Engineer: A tryptophan sits in an acid-rich helix at this site on a DUF1877 family protein from Promicromonosporaceae. What suits that surface?

Target: MGMIHCEYARLAADDFDKARTDLTWALEHIDELAGEWTQVDLPAKEARYFSIGTVWGPLHTVLRVHGGMPVDPVHGGAALASTGGITPARYLGPEDVEKAAAFLVGTSFDILAPLAVADHVCDEDVCPDPAEHAAETDAALLAEAYGELAAFYGAAAEAGDAVVLMLN

Starting nanobody: QVQLVETGGGLVQPGGSLKLSCAASGSISSIRFYGWYRQAPGKQRELVATMNSLGRTKSEDSVKGRFTISRDNAKNTVYLQMNSLKPEDTAVYYCNAVEIGRRPIDYWGQGTQVTVSS

Co-folded model of the target and the binder:
């Protein structure tokens, strides 16, 4: 199985409304945001597109073990309308983005760090090669990814944006 | 790893045309974007055209209408068709491929010289 990355896009209210009714437009718009992101090195709190790479799996496991999330900021939300045969993107509407941001900002990685020990960080559904994932569960990398995810969601919440979540 | 090899550069008169080729090899299934950049002597490298994984293309204003990026998936080759060439287009042209990991990962070819002069 190849490496799967989790990527995120912020959508303002008008774009979010359109994305929910026009999937083709949504995918093209999100890809444009990705392209712009690759060309301009913006910090997570300023960017409208963000990738946490493959550490999404270990991070997701740590957060699920910790519990207490009102919504799943890593790979939760509702599916966008599917055309079949395409891996569905997911979305959190603005209210859910606010909840996700409050949770991430309010939950220090220091509390999560003990849960990032190797025994808990590999989800069988998304990590069929534990040795490969062990190299990616470096606590420092996980802490950095968590901080960036929190900054991204915080900025999205402040703006009233929705967030689209994608496995690529 | 991704390897990119440019060909097709050369000397051409103003108003002429050239077609640059970029052969991609290696782990190319992970590439999200292809692009062409150019760097004139004493200038910063600048974007010329991009193509996303769905085939949607975009050319920068300075070359819009004259340069077109395209792709042949069977040959894993990206092209830059350059028409109505001007002396200002003289530069080394670089093929670029972008993979998205935790950060964008750029791969570059070695470049091919395009010279437009009388």
């Amino acid at each position: 199985m190849g490496m799967i990355h989790c990527e995120y896009a912020r959508l303002a209210a008008d774009d979010f409304d359109k994305a929910r009714t026009d999937l083709t437009w949504a995918l093209e718009h999100i890809d444009e945001l990705a392209g712009e992101w690759t060309q301009v090195d913006l910090p997570a709190k300023e960017a409208r597109y963000f990738s946490i790479g493959t550490v999404w799996g270990p991070l997701h496991t740590v957060l699920r073990v910790h519990g207490g999330m009102p919504v799943d900021p890593v790979h939760g939300g509702a599916a966008l309308a599917s055309t079949g045969g395409i891996t569905p993107a997911r979305y959190l509407g603005p209210e859910d983005v606010e909840k996700a941001a409050a949770f991430l900002v309010g939950t220090s990685f220091d509390i999560l760090a003990p849960l990032a020990v190797a025994d808990h960080v590999c989800d069988e559904d998304v990590c069929p090669d534990p040795a490969e994932h062990a190299a990616e569960t470096d606590a420092a990398l996980l802490a950095e990814a968590y901080g960036e995810l929190a900054a991204f969601y915080g900025a999205a919440a402040e703006a009233g944006d929705a967030v689209v979540l994608m496995l690529n | 790893q991704v390897q990119l090899v440019e060909t097709g550069g050369g000397l051409v008169q103003p108003g002429g045309s050239l077609k640059l080729s970029c052969a991609a090899s290696g782990s190319i299934s992970s590439i999200r974007f292809y692009g062409w950049y150019r760097q004139a002597p004493g200038k910063q490298r600048e974007l010329v055209a991009t193509m996303n994984s769905l085939g949607r293309t975009k050319s920068e204003d300075s070359v819009k209408g004259r340069f077109t990026i395209s792709r042949d998936n069977a040959k894993n080759t990206v092209y830059l068709q350059m028409n109505s060439l001007k002396p200002e287009d003289t530069a080394v042209y670089y093929c670029n491929a972008v993979e998205i990991g935790r950060r964008p990962i750029d791969y570059w070819g070695q470049g091919t010289q395009v010279t437009v002069s009388s």

Analyst: The structures and binding effects are all computed, and only experiments could confirm them. The nanobody's CDR3 loop meets that tryptophan, Trp37, while CDR1 and CDR2 lie along the same helix. Numbering is sequential along each chain, with no antibody scheme. Each design modifies the incumbent, the best binder so far.

Engineer: What does V98L+G101D do?

Analyst: In CDR3, Val98 touches target Thr38, and Gly101 makes a backbone hydrogen bond to target Ser51. Predicted affinity decreases. Both contacts survive, but binder Phe33 loses Thr38. Extra bulk or negative charge on an acidic target could be responsible.

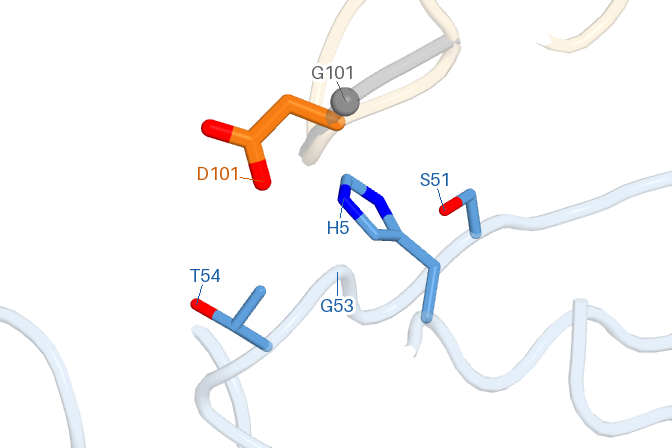
G101D near target His5 and Ser51, with the old residue gray, the new orange and the target blue. Only one of the repeated predictions is pictured each time, with dashes for its possible hydrogen bonds; some don't hold up in repeat predictions, and the text doesn't count them.

Engineer: And G101L+R102S+P104Q?

Analyst: Beside Gly101, Arg102 contacts target Ile52 and Ala145 and pairs with Glu148; Pro104 rests against target Trp37 and Thr38. This is predicted to weaken binding greatly. No reliable placement emerges, so the cause is unresolved.

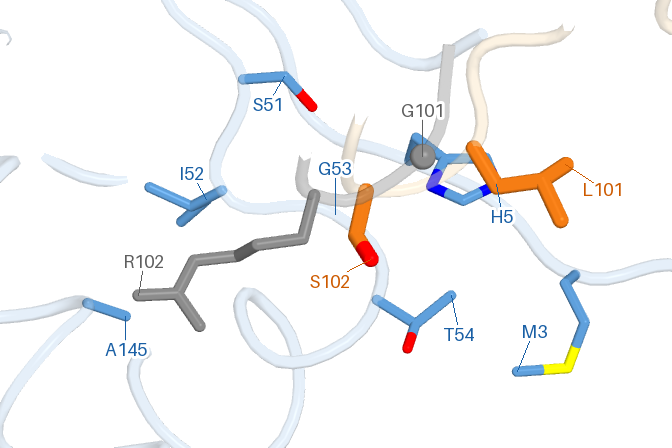
R102S and G101L overlaid on the incumbent's pose, near target Ser51, Ile52 and Ala145.

Engineer: What about R32Y+R103N+P104T?

Analyst: Along with the proline, this replaces CDR1's Arg32 and CDR3's Arg103, which form salt bridges with target Glu7 and Glu148, respectively. Predicted affinity decreases sharply. The new contacts are uncertain, though lost charge pairing may contribute.

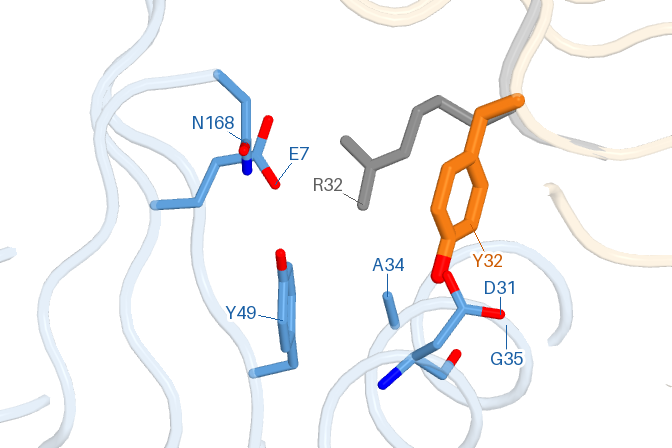
R32Y overlaid on the incumbent's pose, near target Glu7 and Tyr49.

Engineer: How does N52S+L54R fare?

Analyst: In CDR2, Asn52 hydrogen-bonds to target Asp31, while Leu54 has no stable partner. The pair is predicted to strengthen binding and becomes the incumbent. Ser52 keeps the bond, and Arg54 lies against target Leu27 and forms a salt bridge with Asp31. That plausibly outweighs binder Lys58 losing its bridge to target Glu32.

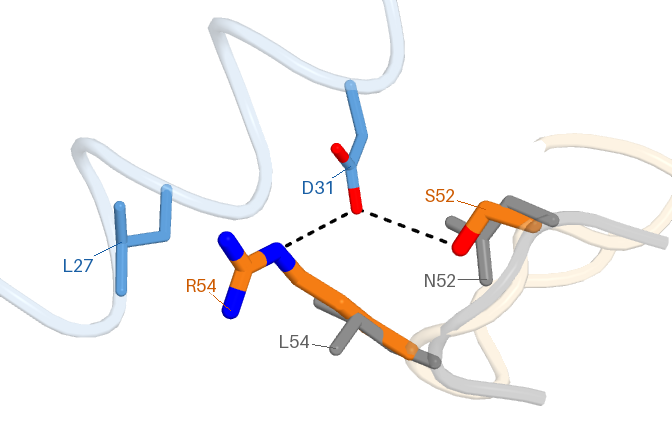
L54R and N52S beside target Leu27 and Asp31.

Engineer: What happens with F33Y+I100Y?

Analyst: CDR1's Phe33 covers target Ala34, Gly35 and Thr38; CDR3's Ile100 meets Trp37 and Thr38. Predicted affinity decreases steeply. There is no dependable bound structure, but the larger side chains may not fit against the helix.

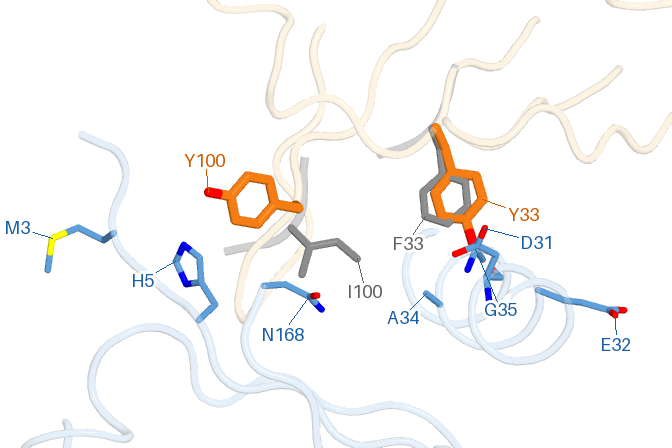
I100Y and F33Y overlaid on the incumbent's pose, near target His5, Ala34 and Gly35.

Engineer: And F33S+P104L?

Analyst: Both original residues lie against that helix, sharing target Thr38. The design is predicted to weaken binding greatly. Its placement is unclear; losing two closely fitting rings is a possible cause.

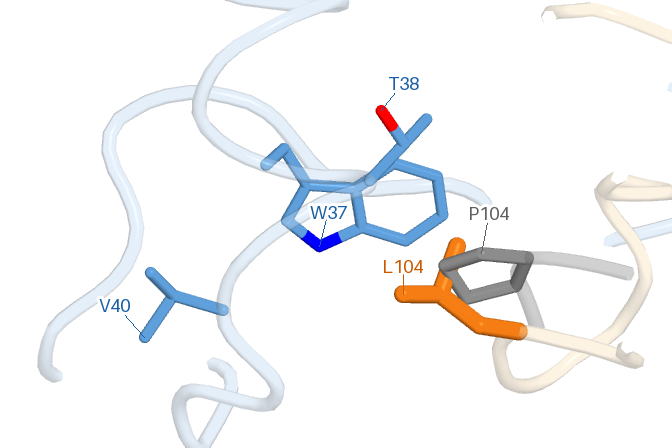
P104L beside target Trp37, Thr38 and Val40.

Engineer: What about F33Y+T50H?

Analyst: Phe33 covers the helix, and CDR2's Thr50 only grazes target Gln39. Predicted affinity decreases sharply. Yet Tyr33 adds hydrogen bonds to target Asp31 and Gly35, and His50 adds one to Gln39. Burying polar groups may cost more than these bonds return, though neither substitution is isolated.

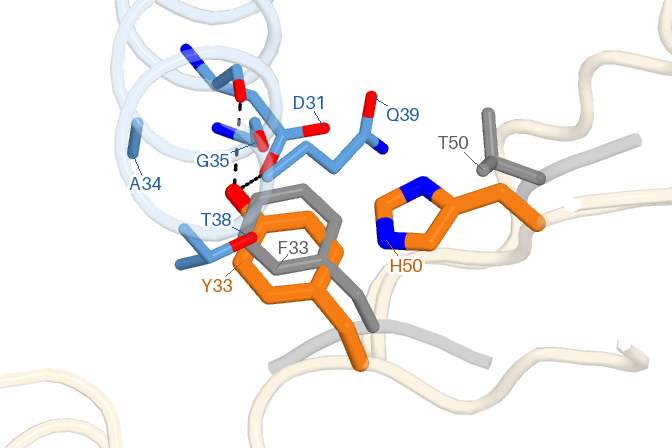
F33Y and T50H with target Asp31, Gly35 and Gln39.

Engineer: How does S52G+R54S compare?

Analyst: Both incumbent residues hold target Asp31, and Arg54 also reaches Leu27. This is predicted to weaken binding. Gly52 hardly reaches Asp31, while Ser54 hydrogen-bonds to it. Binder Arg32 and Ser53 also engage it, apparently without replacing the original grip.

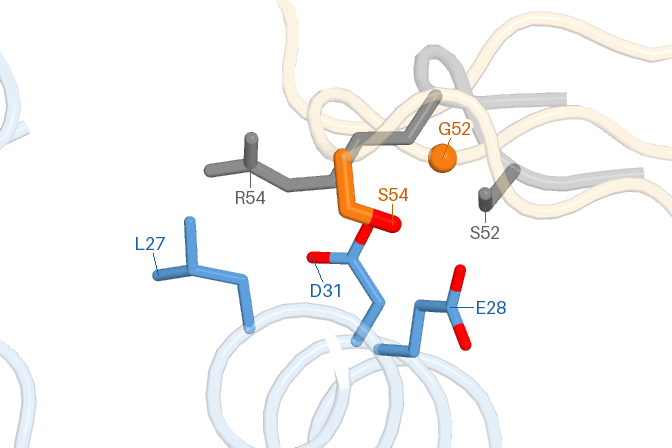
R54S and S52G near target Leu27, Glu28 and Asp31.

Engineer: And G101R alone?

Analyst: Gly101 offers just its backbone bond to target Ser51. Predicted affinity increases, and the substitution is carried forward. Arg101 keeps that bond and adds contact with target His5. The added surface probably helps, as may positive charge on this acidic target.

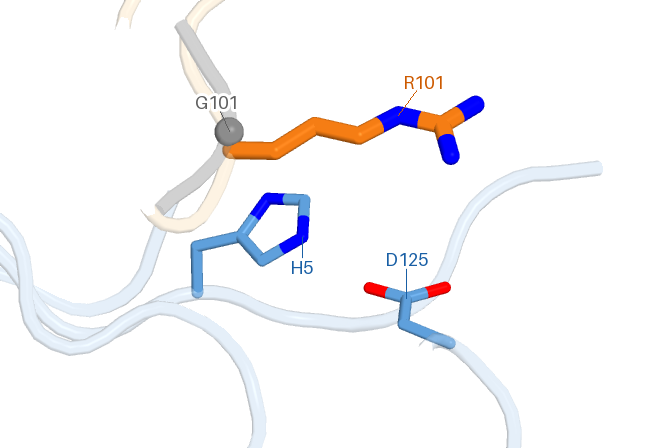
G101R with target His5 and Asp125.

Engineer: What does R103K do?

Analyst: Arg103 now pairs with target Glu144 and Glu148. Predicted affinity is essentially unchanged, so the incumbent stays. Lys103 loses both bridges and merely brushes target Trp37, suggesting those particular bridges contribute little.

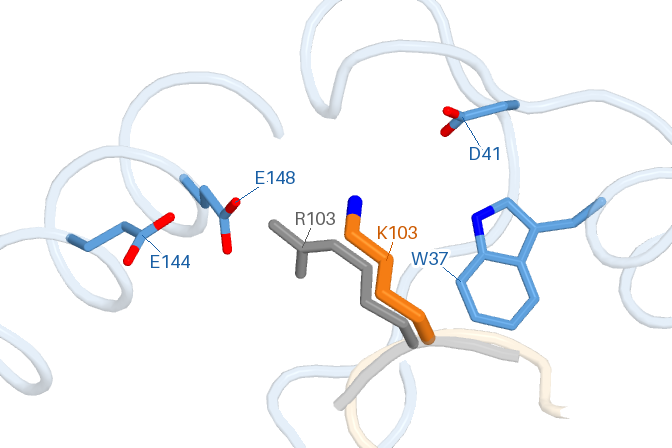
R103K near target Trp37, Glu144 and Glu148.

Engineer: What about F33M+R101Y+R102S?

Analyst: Phe33 covers the helix, Arg101 meets target His5 and Ser51, and Arg102 bridges to target Glu144 and Glu148. The combination is predicted to weaken binding greatly. No trustworthy arrangement emerges, though removing two positive charges could matter.

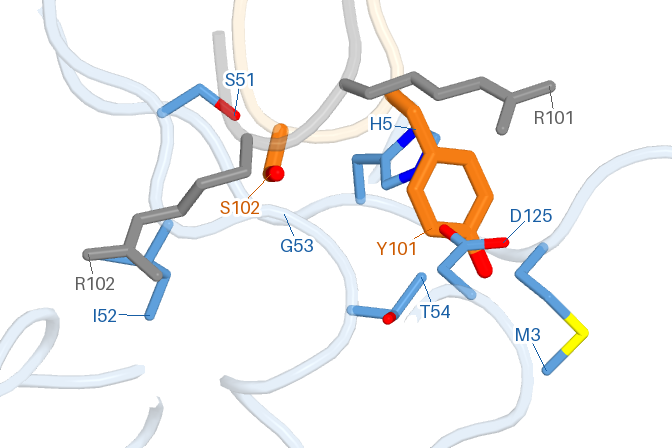
R102S and R101Y overlaid on the incumbent's pose, near target His5, Ser51 and Ile52.

Engineer: And S52T+P104H?

Analyst: Ser52 hydrogen-bonds to target Asp31; Pro104 touches target Trp37 and Thr38. Predicted affinity decreases steeply. Thr52 loses the bond, His104 loses Trp37, and binder Arg54 leaves target Leu27. New contacts elsewhere apparently cannot compensate.

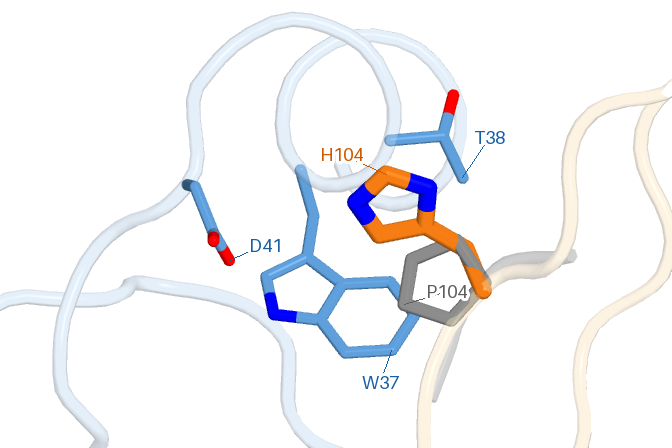
P104H beside target Trp37, Thr38 and Asp41.

Engineer: How does R54L fare?

Analyst: Arg54 touches target Leu27 and pairs with Asp31. Restoring leucine is predicted to weaken binding. It touches Asp31 but cannot form a salt bridge. This isolates a benefit from arginine, probably through charge pairing.

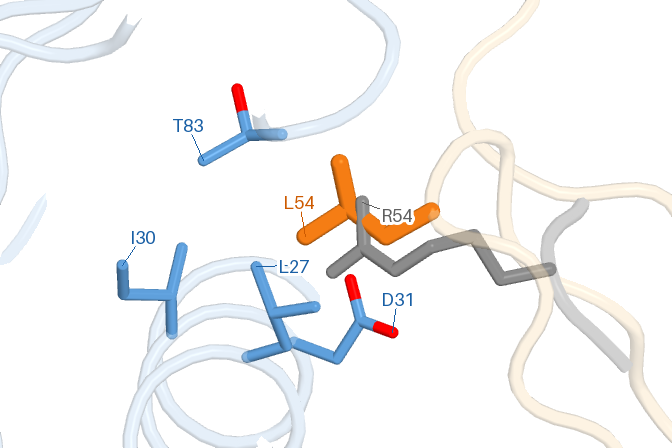
R54L near target Leu27, Ile30 and Asp31.

Engineer: And V98S?

Analyst: Val98 sits against target Thr38. Predicted affinity decreases. Serine makes no lasting contact, suggesting that this small nonpolar patch is worth keeping.

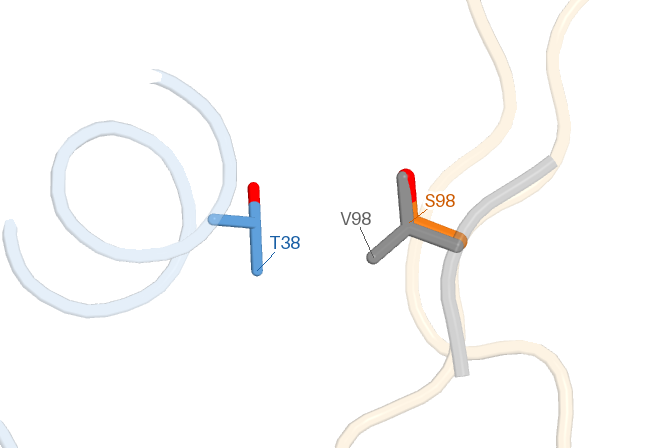
V98S beside target Thr38.

Engineer: What happens with I31V+R56S+D106H?

Analyst: CDR1's Ile31 and CDR3's Asp106 lack stable partners; CDR2's Arg56 touches target Glu28 and pairs with Glu32. Predicted affinity increases, making this the incumbent. Val31 stays unengaged, Ser56 only skims the helix, and His106 hydrogen-bonds to the backbone of target Thr38. That bond or removing a negative charge may help, but no single substitution can be credited.

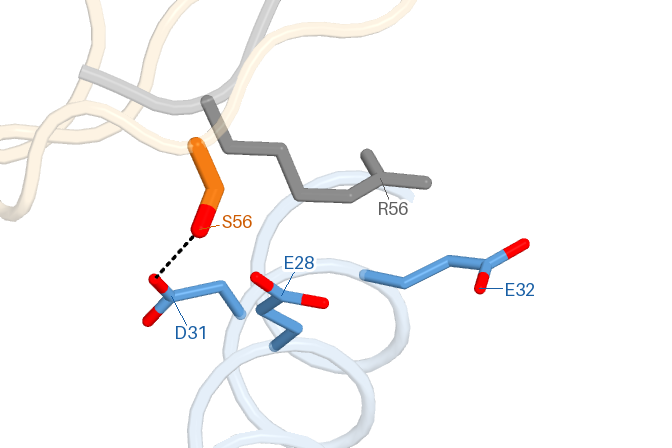
R56S near target Glu28, Asp31 and Glu32.

Engineer: What about R54L+R101G+R102Y?

Analyst: These arginines reach, in order, target Asp31, His5, and the Glu144 and Glu148 pair. The design is predicted to weaken binding. Leu54 touches Asp31, Gly101 keeps only its Ser51 bond, and Tyr102 hydrogen-bonds to Glu148 in place of the salt bridges. The reversions alone could explain the decline, leaving tyrosine's effect uncertain.

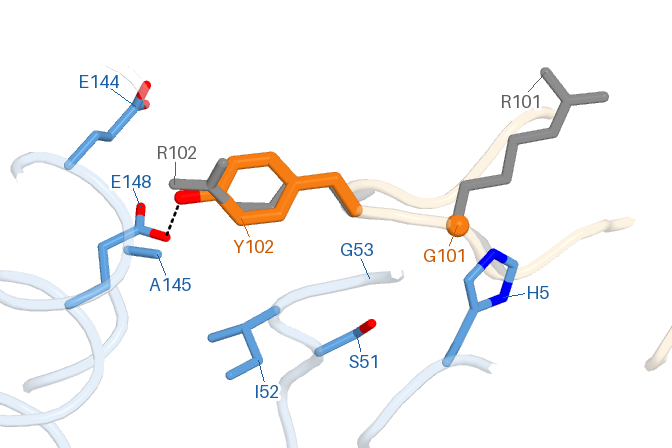
R102Y and R101G with target His5, Ser51, Glu144 and Glu148.

Engineer: And R32Q+S56Q+I100P?

Analyst: Arg32 pairs with target Glu7, Ser56 skims the helix, and Ile100 contacts target Glu7, Trp37 and Thr38. Predicted affinity decreases sharply. Gln32 hydrogen-bonds to target Glu7 and Tyr49, Gln56 meets target Glu28 and Asp31, and Pro100 keeps Trp37 and gains target His5. Losing the salt bridge and the Thr38 contact may outweigh those gains, and proline may also strain the loop.

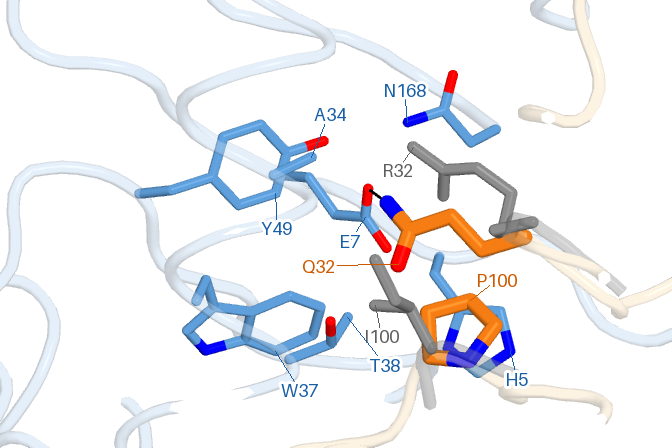
I100P and R32Q near target His5, Glu7, Trp37 and Tyr49.

Engineer: Which design comes out best overall?

Analyst: The one carrying I31V+N52S+L54R+R56S+G101R+D106H, whose predicted affinity is far above that of the start.

Its sequence: QVQLVETGGGLVQPGGSLKLSCAASGSISSVRFYGWYRQAPGKQRELVATMSSRGSTKSEDSVKGRFTISRDNAKNTVYLQMNSLKPEDTAVYYCNAVEIRRRPIHYWGQGTQVTVSS

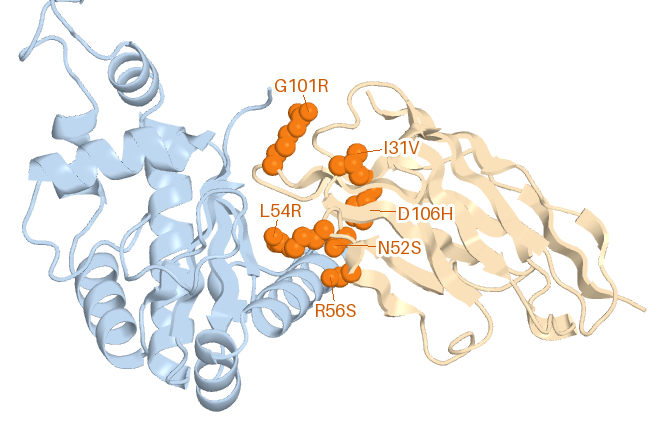
The final complex, with the target pale blue, the binder pale orange and the side chains that differ from the start as orange spheres.

Engineer: So what does this target want from a binder?

Analyst: The predictions favor a nonpolar center: binder Phe33, Val98, Ile100 and Pro104 against the target helix from Ala34 to Thr38. Around it they favor binder arginines, with Arg54 at target Asp31, Arg101 at His5, Arg32 at Glu7, and Arg102 at Glu144 and Glu148. Binder Ser52 and His106 supply hydrogen bonds. The evidence is most direct for Arg54, Val98 and Arg101, since the others change only in combinations.

Not every salt bridge appears necessary: binder position 103 accepts lysine, and the best design gives up Arg56. The predictions argue against making the center polar or bulkier, stripping away the well-placed arginines, or assuming that extra hydrogen bonds will make up for a disturbed fit.